The target, a protein annotated under "NTP pyrophosphohydrolases including oxidative damage repair enzyme", or possibly one domain of it, had this sequence: MKNRVKVGNYKTVFKGTIYEIKQAKAVFPSGKIKTFEIASRPPSVSILAFDHKRRLLLTREYRVKYKKYLWRIPAGRVDKGEQPIKAAQRELQEETGYKARNLKLFHFTDMGQSLDWKRYTYLATGLAKSPLNGDEDEDITVVPTTLPKAYKMVKQGKIKNEGMAYLIFKLYHQKIK

The starting design was a 77-residue minibinder: GKEAEETFQLALRFFRYELEEYQNNPQVSALFKDMEDLFEYYVREMKEFFKDLGLPFDEEEFRREARKVLEKFKREN

The two are predicted to dock like this:
Amino acid sequence: MKNRVKVGNYKTVFKGTIYEIKQAKAVFPSGKIKTFEIASRPPSVSILAFDHKRRLLLTREYRVKYKKYLWRIPAGRVDKGEQPIKAAQRELQEETGYKARNLKLFHFTDMGQSLDWKRYTYLATGLAKSPLNGDEDEDITVVPTTLPKAYKMVKQGKIKNEGMAYLIFKLYHQKIK
Amino acid sequence: GKEAEETFQLALRFFRYELEEYQNNPQVSALFKDMEDLFEYYVREMKEFFKDLGLPFDEEEFRREARKVLEKFKREN
Repeated sequence: MKNRVKVGNYKTVFKGTIYEIKQAKAVFPSGKIKTFEIASRPPSVSILAFDHKRRLLLTREYRVKYKKYLWRIPAGRVDKGEQPIKAAQRELQEETGYKARNLKLFHFTDMGQSLDWKRYTYLATGLAKSPLNGDEDEDITVVPTTLPKAYKMVKQGKIKNEGMAYLIFKLYHQKIK
Repeated sequence: GKEAEETFQLALRFFRYELEEYQNNPQVSALFKDMEDLFEYYVREMKEFFKDLGLPFDEEEFRREARKVLEKFKREN
């Protein structure tokens, strides 16, 4: 918004379980008033974890709502007051039973515009068994997968989450240089 | 061949995600002078990627198709 439009502060108009809807009023030079709307949610983390045999830890998750298994990577919400890197370690331990000695920010996405959702993707190595109790109702199986095979799965359309598919593609072309 | 074509289409499809990151992530946008600089970087990266895979890479065709992606992105954003 440039000098010709005045935009008020965003205010929460709806609070859901995960998302909040925020609105701000904009006053145009003509005197016309418009309402801008954004969805906001807590940050999330995802983890590209490699075991000692350099295999990427994929997860196979049953999604009750859709009655099917989906391929994912370890991921979860950043808890209130929690730093993203701490959330990444915790989620990795909860979902795979491994703790990473090395965690490095690999990719960051802030959707911006109409969706306020920060997503931190960490590269994790130096894995050692150190489980934490996760959600007992989650059906998650860890499937170590070589990077070439994970990339093949992307080409075959087996990775339904586009963000995950993009991350595997990015990782693959950067790692084989 | 089939693998080269599949890789070509994936590279075009995911170029949009690179453009979105550039537009919405100041740390990424600071790495490039403008979207044209990002375009040239991406072409270079894909050329090396195809070389590493041992796949033929028609750079002229890729530039033409990737240009279409960039121009569409600019119109929509």

The site lay mainly on the target's helices, where Tyr151, Val154, Ala165, Tyr166, Phe169, Tyr172 and His173 formed a largely aromatic surface. The binder covered it with Leu10, Phe14 and Tyr17 from helix 1 and Met46, Phe49 and Leu53 from helix 3. Around this core, binder Glu3, Arg13 and Glu18 formed salt bridges with target Lys155, Glu162 and Lys170, respectively, while binder Glu21 reached His107 on a target strand. Throughout, residues numbered above 100 belong to the target, and all others to the binder.

All structures and outcomes described here came from computational prediction, with no experimental measurement. Each mutant was built on and compared with the current lead, initially the starting design.

## Mutant 1: positions 18 and 52

For the mutant with glutamate 18 to lysine and aspartate 52 to asparagine, predicted binding was far worse. Glu18 had hydrogen-bonded to target Tyr166 and paired with Lys170, whereas Asp52 had no lasting partner. Placing a positive charge beside Lys170 may have caused repulsion, although no reliable structure emerged to show this.

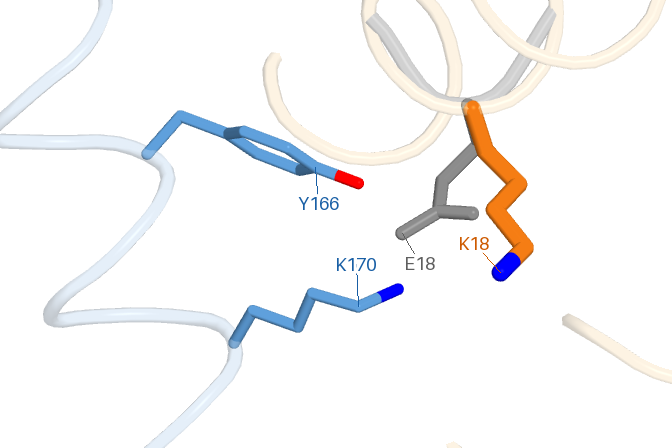
Glutamate 18 to lysine, overlaid on the earlier pose, with the old side chain gray, the new one orange, and target Tyr166 and Lys170 blue. These views use one predicted model apiece and draw its polar contacts as dashes; only those that persist from model to model count as bonds in the text.

## Mutant 2: positions 3, 14, 21 and 53

Carrying glutamate 3 to aspartate, phenylalanine 14 to threonine, glutamate 21 to aspartate and leucine 53 to isoleucine, the modelled complex appeared less stable than the current lead. Both aspartates kept their partners, and Asp21 added a salt bridge to Lys170. However, the small Thr14 no longer reached Val154 or Ala165, Ile53 lost Tyr172, and Leu10 lost Tyr151. Thinner hydrophobic packing probably outweighed the added charge pair.

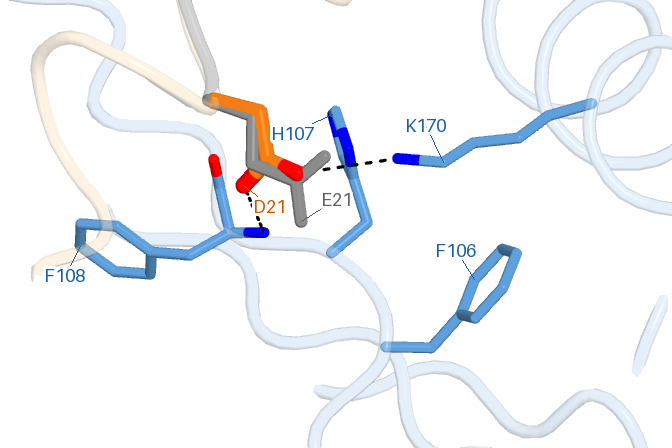
Glutamate 21 to aspartate near target His107, Phe108 and Lys170, with the old binder overlaid on the new pose.

## Mutant 3: positions 17, 18, 45 and 46

When tyrosine 17 to phenylalanine, glutamate 18 to tryptophan, glutamate 45 to lysine and methionine 46 to serine were present, the binder's predicted hold loosened greatly. The mutant could not be placed reliably. Tryptophan removed the carboxylate that had bonded to Tyr166, and serine was probably too short to replace Met46 against Phe169 and His173, but no single cause was isolated.

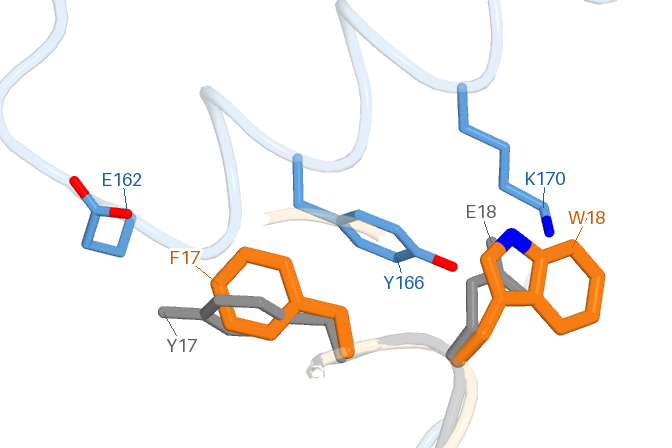
Glutamate 18 to tryptophan and tyrosine 17 to phenylalanine, overlaid on the earlier pose beside target Glu162, Tyr166 and Lys170.

## Mutant 4: positions 17 and 45

For predicted binding, tyrosine 17 to methionine with glutamate 45 to aspartate was detrimental. Met17 still lay against Glu162 and Tyr166, and Asp45 gained a hydrogen bond to His173 and a salt bridge to Lys177. Elsewhere, Glu18 lost Lys170 and Phe49 lost Tyr151, suggesting that the local gains came with a poorer overall fit.

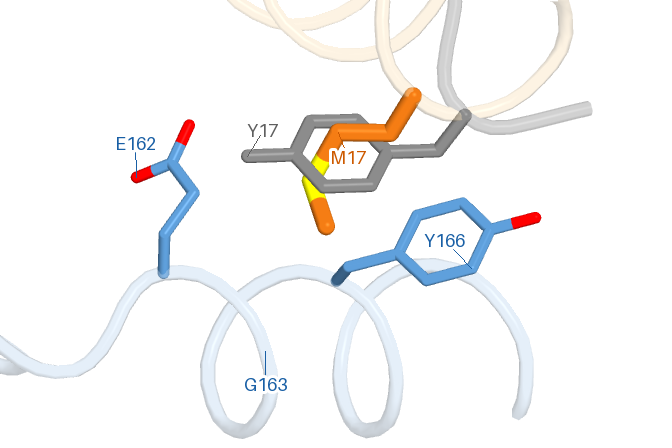
Tyrosine 17 to methionine beside target Glu162, Gly163 and Tyr166.

## Mutant 5: positions 14, 17, 49 and 53

With phenylalanine 14 to valine, tyrosine 17 to alanine, phenylalanine 49 to serine and leucine 53 to lysine, the binder was predicted to hold the target far less firmly. Its position became uncertain. Three aromatic rings and the leucine beside Tyr172 had gone at once, presumably leaving much of the target's hydrophobic surface uncovered.

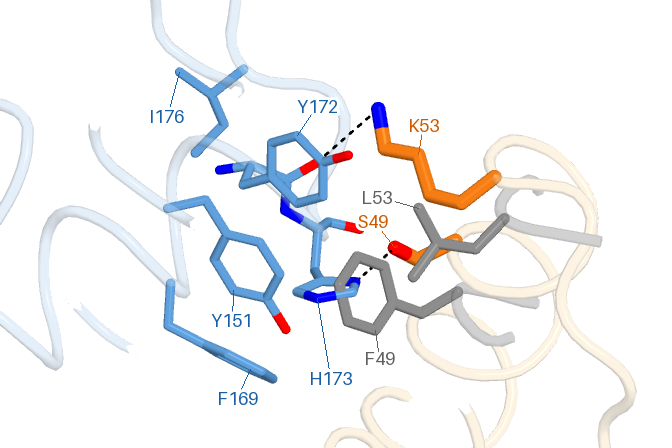
Phenylalanine 49 to serine and leucine 53 to lysine near target Tyr151, Phe169, Tyr172 and His173.

## Mutant 6: positions 11, 24, 25 and 52

For the mutant combining alanine 11 to glycine, asparagine 24 to leucine, asparagine 25 to isoleucine and aspartate 52 to histidine, computed binding was worse. Ile25 settled against Phe108 and Glu45 against His173, but Met46 lost His173 and Leu53 lost Tyr172. Gly11, Leu24 and His52 only grazed the target. The losses along helix 3, or glycine's tendency to destabilize helices, could explain the decline.

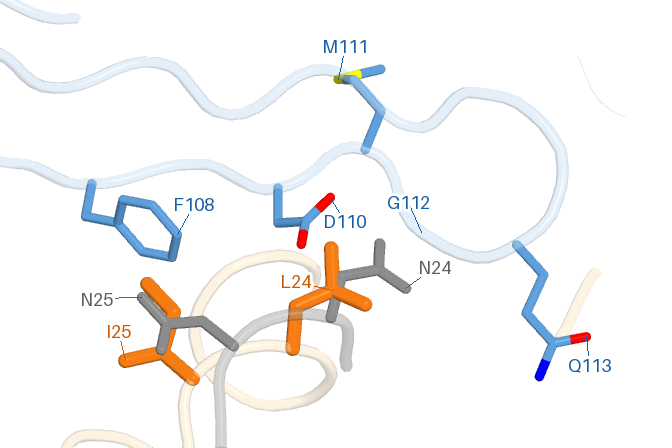
Asparagine 24 to leucine and asparagine 25 to isoleucine near target Phe108, Asp110 and Met111.

## Mutant 7: positions 42 and 45

Carrying tyrosine 42 to phenylalanine and glutamate 45 to tryptophan, the modelled complex appeared far less stable than the current lead. No dependable arrangement was found. The original residues had only brushed Phe169 and His173, respectively, so their contacts did not explain a loss this large.

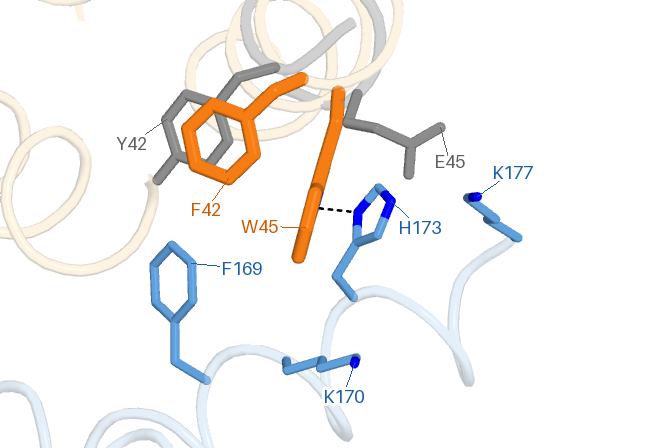
Glutamate 45 to tryptophan and tyrosine 42 to phenylalanine near target Phe169, His173 and Lys177.

## Mutant 8: positions 13 and 49

Once arginine 13 to asparagine and phenylalanine 49 to asparagine were introduced, the predicted hold loosened sharply. Arg13 had paired with Glu162, and Phe49 had nestled among Tyr151, Phe169, Tyr172 and His173. The new contacts were unresolved, but a short, neutral amide was unlikely to replace either the charge or the ring.

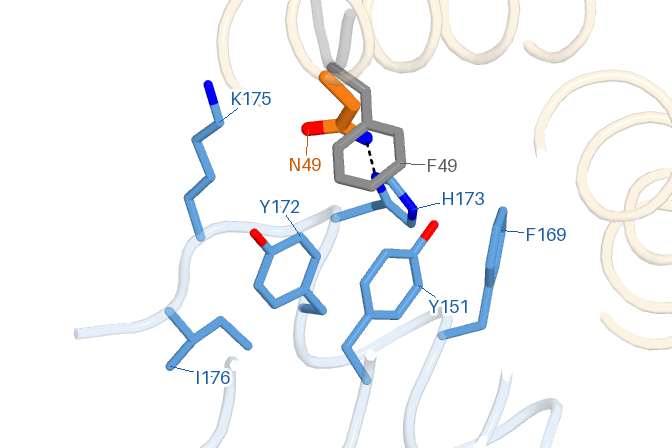
Phenylalanine 49 to asparagine among target Tyr151, Phe169, Tyr172 and His173.

## Mutant 9: positions 21, 24, 25 and 45

For predicted binding, the combination of glutamate 21 to aspartate, asparagine 24 to lysine, asparagine 25 to valine and glutamate 45 to asparagine was roughly neutral. Asp21 hydrogen-bonded to His107 and Tyr166 and paired with Lys170, while Asn45 bonded to His173 and Thr7 to Tyr151. Lys24 and Val25 had little or no contact. The extra polar bonds may only have repaid the cost of displacing water, and the mutations were not retained.

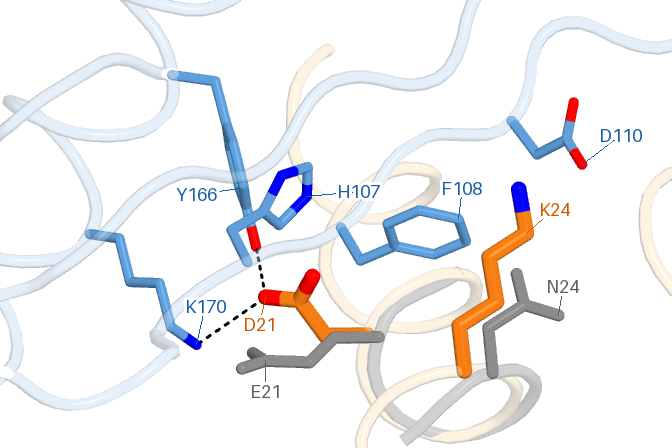
Glutamate 21 to aspartate and asparagine 24 to lysine near target His107, Asp110, Tyr166 and Lys170, with the old binder overlaid on the new pose.

## Mutant 10: positions 11, 14, 21 and 49

With alanine 11 to glycine, phenylalanine 14 to leucine, glutamate 21 to aspartate and phenylalanine 49 to isoleucine, the binder was expected to hold the target much less firmly. No trustworthy pose emerged. Both phenylalanines had rested against Phe169, and their replacements were still nonpolar, which suggested that size and flat shape mattered too, although the other mutations may have contributed.

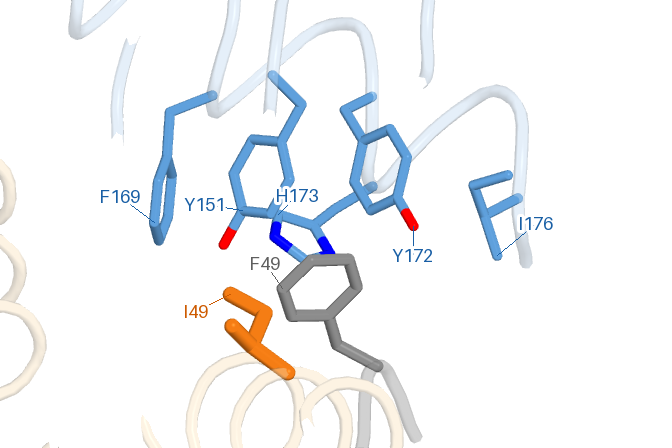
Phenylalanine 49 to isoleucine among target Tyr151, Phe169, Tyr172 and His173.

## Mutant 11: positions 21 and 52

For the mutant with glutamate 21 to glutamine and aspartate 52 to histidine, predicted binding was better. Gln21 stayed against His107 and hydrogen-bonded to the backbone of Phe108. Unlike a carboxylate, its amide can donate a hydrogen bond, which may suit this strand. His52 lightly met Ile176 and Glu45 engaged His173, while Glu18 lost its salt bridge to Lys170, implying that this bridge was dispensable. Neither mutation was tested alone, and both were carried forward in the new lead.

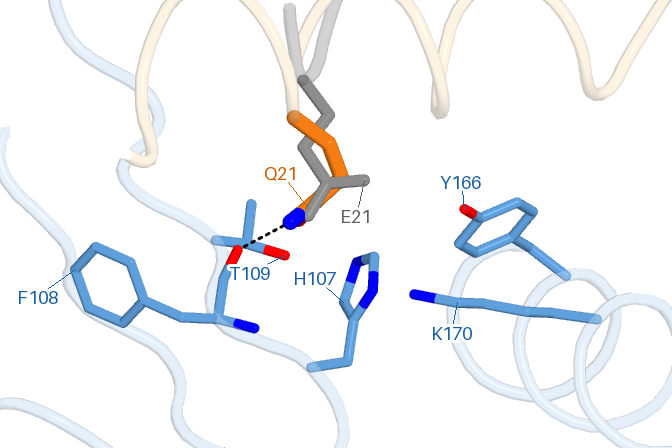
Glutamate 21 to glutamine beside target His107, Phe108 and Thr109.

## Mutant 12: positions 21 and 77

Carrying glutamine 21 to methionine and asparagine 77 to histidine, the modelled complex appeared less stable than the current lead. Met21 leaned on Thr109, giving up His107 and the bond to the Phe108 backbone, and His77 merely skimmed Gln113. Asn25 took up a bond to that backbone, but Leu10 lost a contact it had made with Phe169. The result was consistent with a preference for a polar residue at position 21.

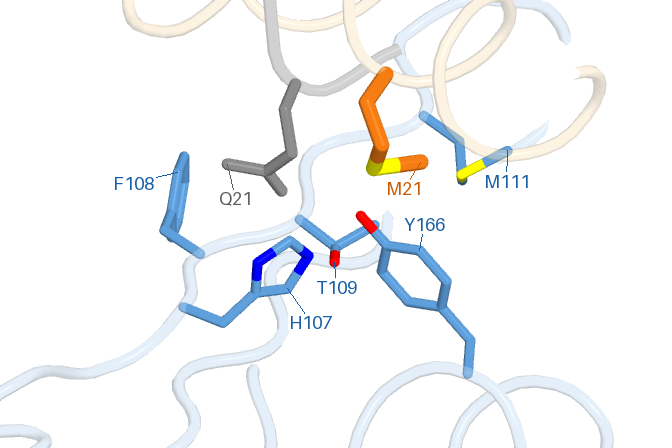
Glutamine 21 to methionine beside target His107, Phe108 and Thr109.

## Mutant 13: positions 6 and 49

When glutamate 6 to alanine and phenylalanine 49 to leucine were present, the computed hold loosened greatly. Leu49 kept Phe169 and Ile176 but no longer reached Tyr151, Tyr172 or His173, and Leu53 parted from Ile176. Since Glu6 had made only marginal contact with Lys155, the missing ring was the likelier cause.

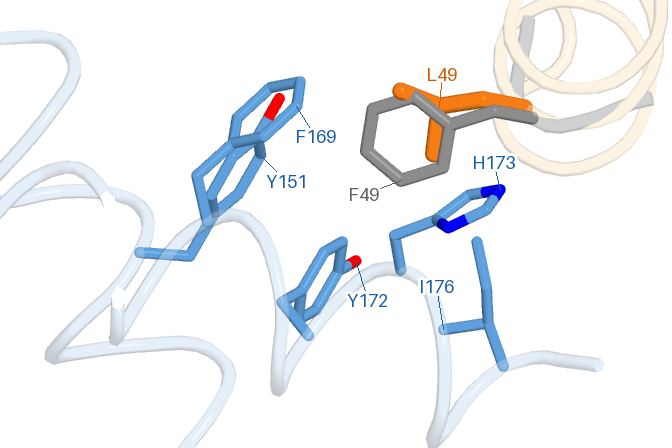
Phenylalanine 49 to leucine among target Tyr151, Phe169, Tyr172, His173 and Ile176.

## Mutant 14: positions 6, 7, 17 and 20

For predicted binding, the combination of glutamate 6 to lysine, threonine 7 to aspartate, tyrosine 17 to phenylalanine and glutamate 20 to glutamine was beneficial. Where Thr7 had made only glancing contacts, Asp7 hydrogen-bonded to Tyr151 and formed a salt bridge with Lys155. Lys6 lay along Lys155, Phe17 met Glu162 as well as Tyr166, and Gln20 had no regular partner. Asp7 offered the clearest chemical explanation, though its effect was not isolated. All four mutations passed into the new lead.

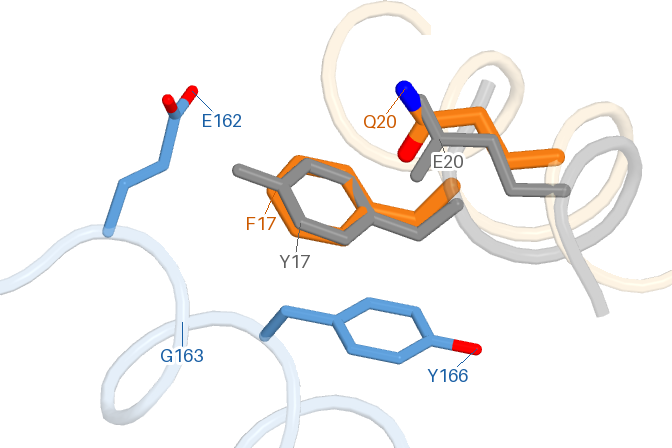
Tyrosine 17 to phenylalanine and glutamate 20 to glutamine, with target Glu162, Gly163 and Tyr166.

## Mutant 15: positions 42 and 49

With tyrosine 42 to methionine and phenylalanine 49 to isoleucine, the binder was predicted to grip the target far less firmly. Its placement was unreliable. Branched isoleucine probably could not span the pocket from Tyr151 to Ile176 as the ring had, although Tyr42 had also been replaced in another large loss and may have mattered.

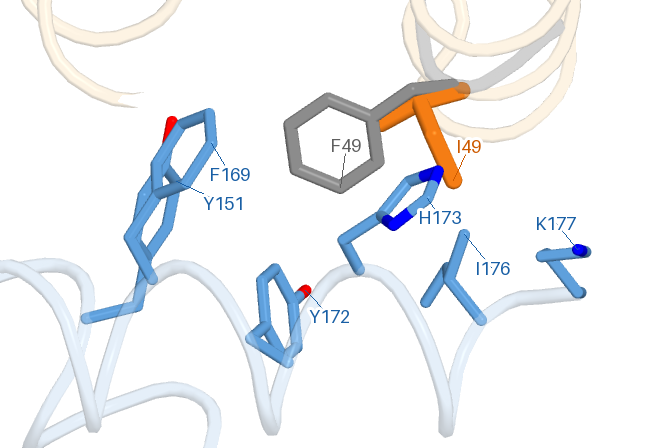
Phenylalanine 49 to isoleucine, overlaid on the earlier pose among target Tyr151, Phe169, Tyr172, His173 and Ile176.

## Mutant 16: positions 23 and 31

For the mutant with glutamine 23 to leucine and leucine 31 to glutamine, predicted binding was essentially unchanged. Neither position, in helices 1 and 2 respectively, touched the target consistently before or after, which probably explained the tolerance. The current lead was kept.

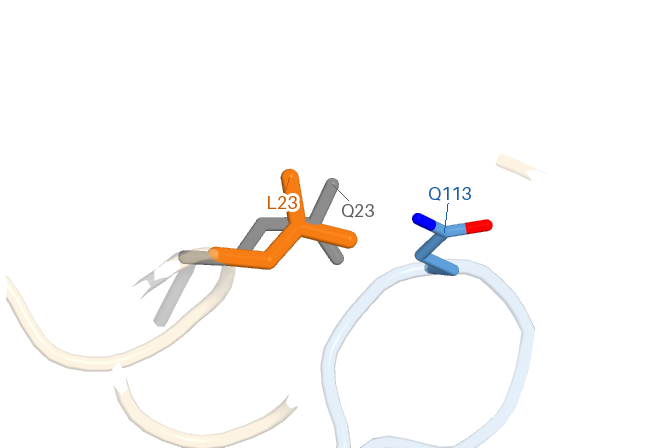
Glutamine 23 to leucine, with target Gln113.

## Mutant 17: positions 17 and 24

Carrying phenylalanine 17 to isoleucine and asparagine 24 to tyrosine, the modelled complex appeared about as stable as the current lead. Ile17 preserved the contacts with Glu162 and Tyr166, suggesting that a ring was not essential there. Tyr24 traded a hydrogen bond to the Asp110 backbone for contact with Gly112. Neither mutation was adopted.

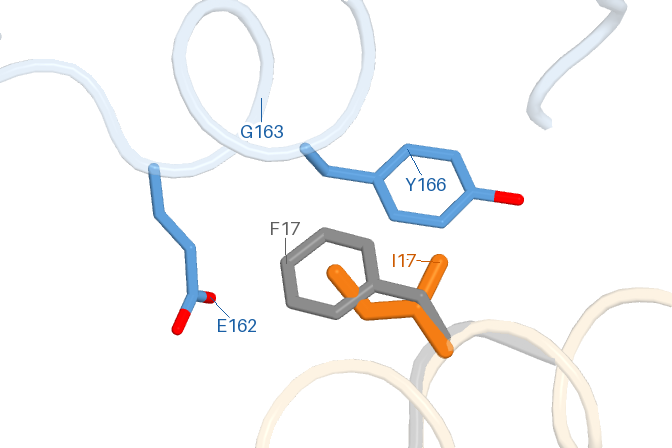
Phenylalanine 17 to isoleucine beside target Glu162, Gly163 and Tyr166.

## Mutant 18: positions 6 and 18

Once lysine 6 to proline and glutamate 18 to tryptophan were introduced, the predicted hold loosened severely. The complex could not be modelled with confidence. Proline, replacing the lysine that had lain against Lys155, may have distorted helix 1, while bulky tryptophan probably disrupted the hydrogen bond to Tyr166.

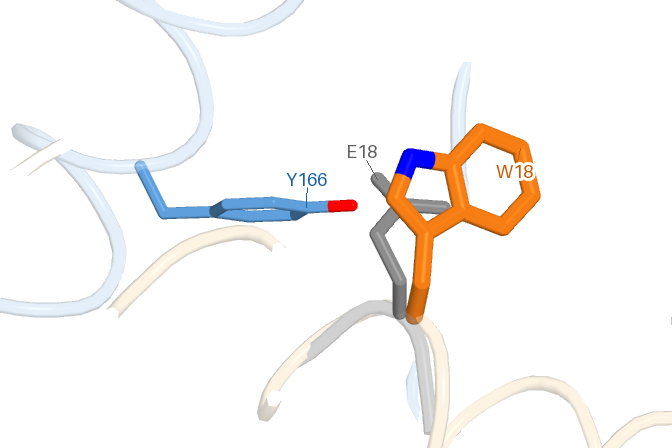
Glutamate 18 to tryptophan, overlaid on the earlier pose beside target Tyr166.

## The final design and the target's preferences

The best design was mutant 14, which carried glutamate 6 to lysine, threonine 7 to aspartate, tyrosine 17 to phenylalanine, glutamate 20 to glutamine, glutamate 21 to glutamine and aspartate 52 to histidine. Its interface was modelled confidently, and its predicted binding was far better than that of the starting design.

Its sequence was: GKEAEKDFQLALRFFRFELQQYQNNPQVSALFKDMEDLFEYYVREMKEFFKHLGLPFDEEEFRREARKVLEKFKREN

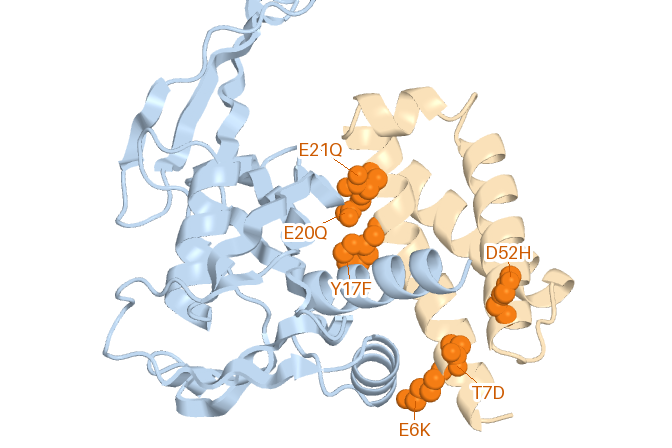
The whole final complex, with the target pale blue, the binder pale orange and the side chains that differ from the start as orange spheres.

Overall, the predictions favored an aromatic core, with binder Phe14 against target Ala165, Tyr166 and Phe169, and Phe49 among Tyr151, Phe169, Tyr172, His173 and Ile176. Nonpolar Leu10, Met46 and Leu53 supported it, and position 17 accepted phenylalanine or isoleucine.

At the rim, they favored matched polar groups: aspartate at 7 for Tyr151 and Lys155, arginines at 13 and 16 for Glu162, glutamate at 18 for Tyr166, glutamine at 21 for His107 and the Phe108 backbone, and glutamate at 45 for His173 and Lys177.

The predictions argued against smaller side chains at 14 and 49, lysine or tryptophan at 18 and 45, methionine at 21, and glycine or proline in helix 1. Because mutations always came in groups, each of these preferences remained an inference, but added rim contacts repeatedly failed to compensate when core packing was lost.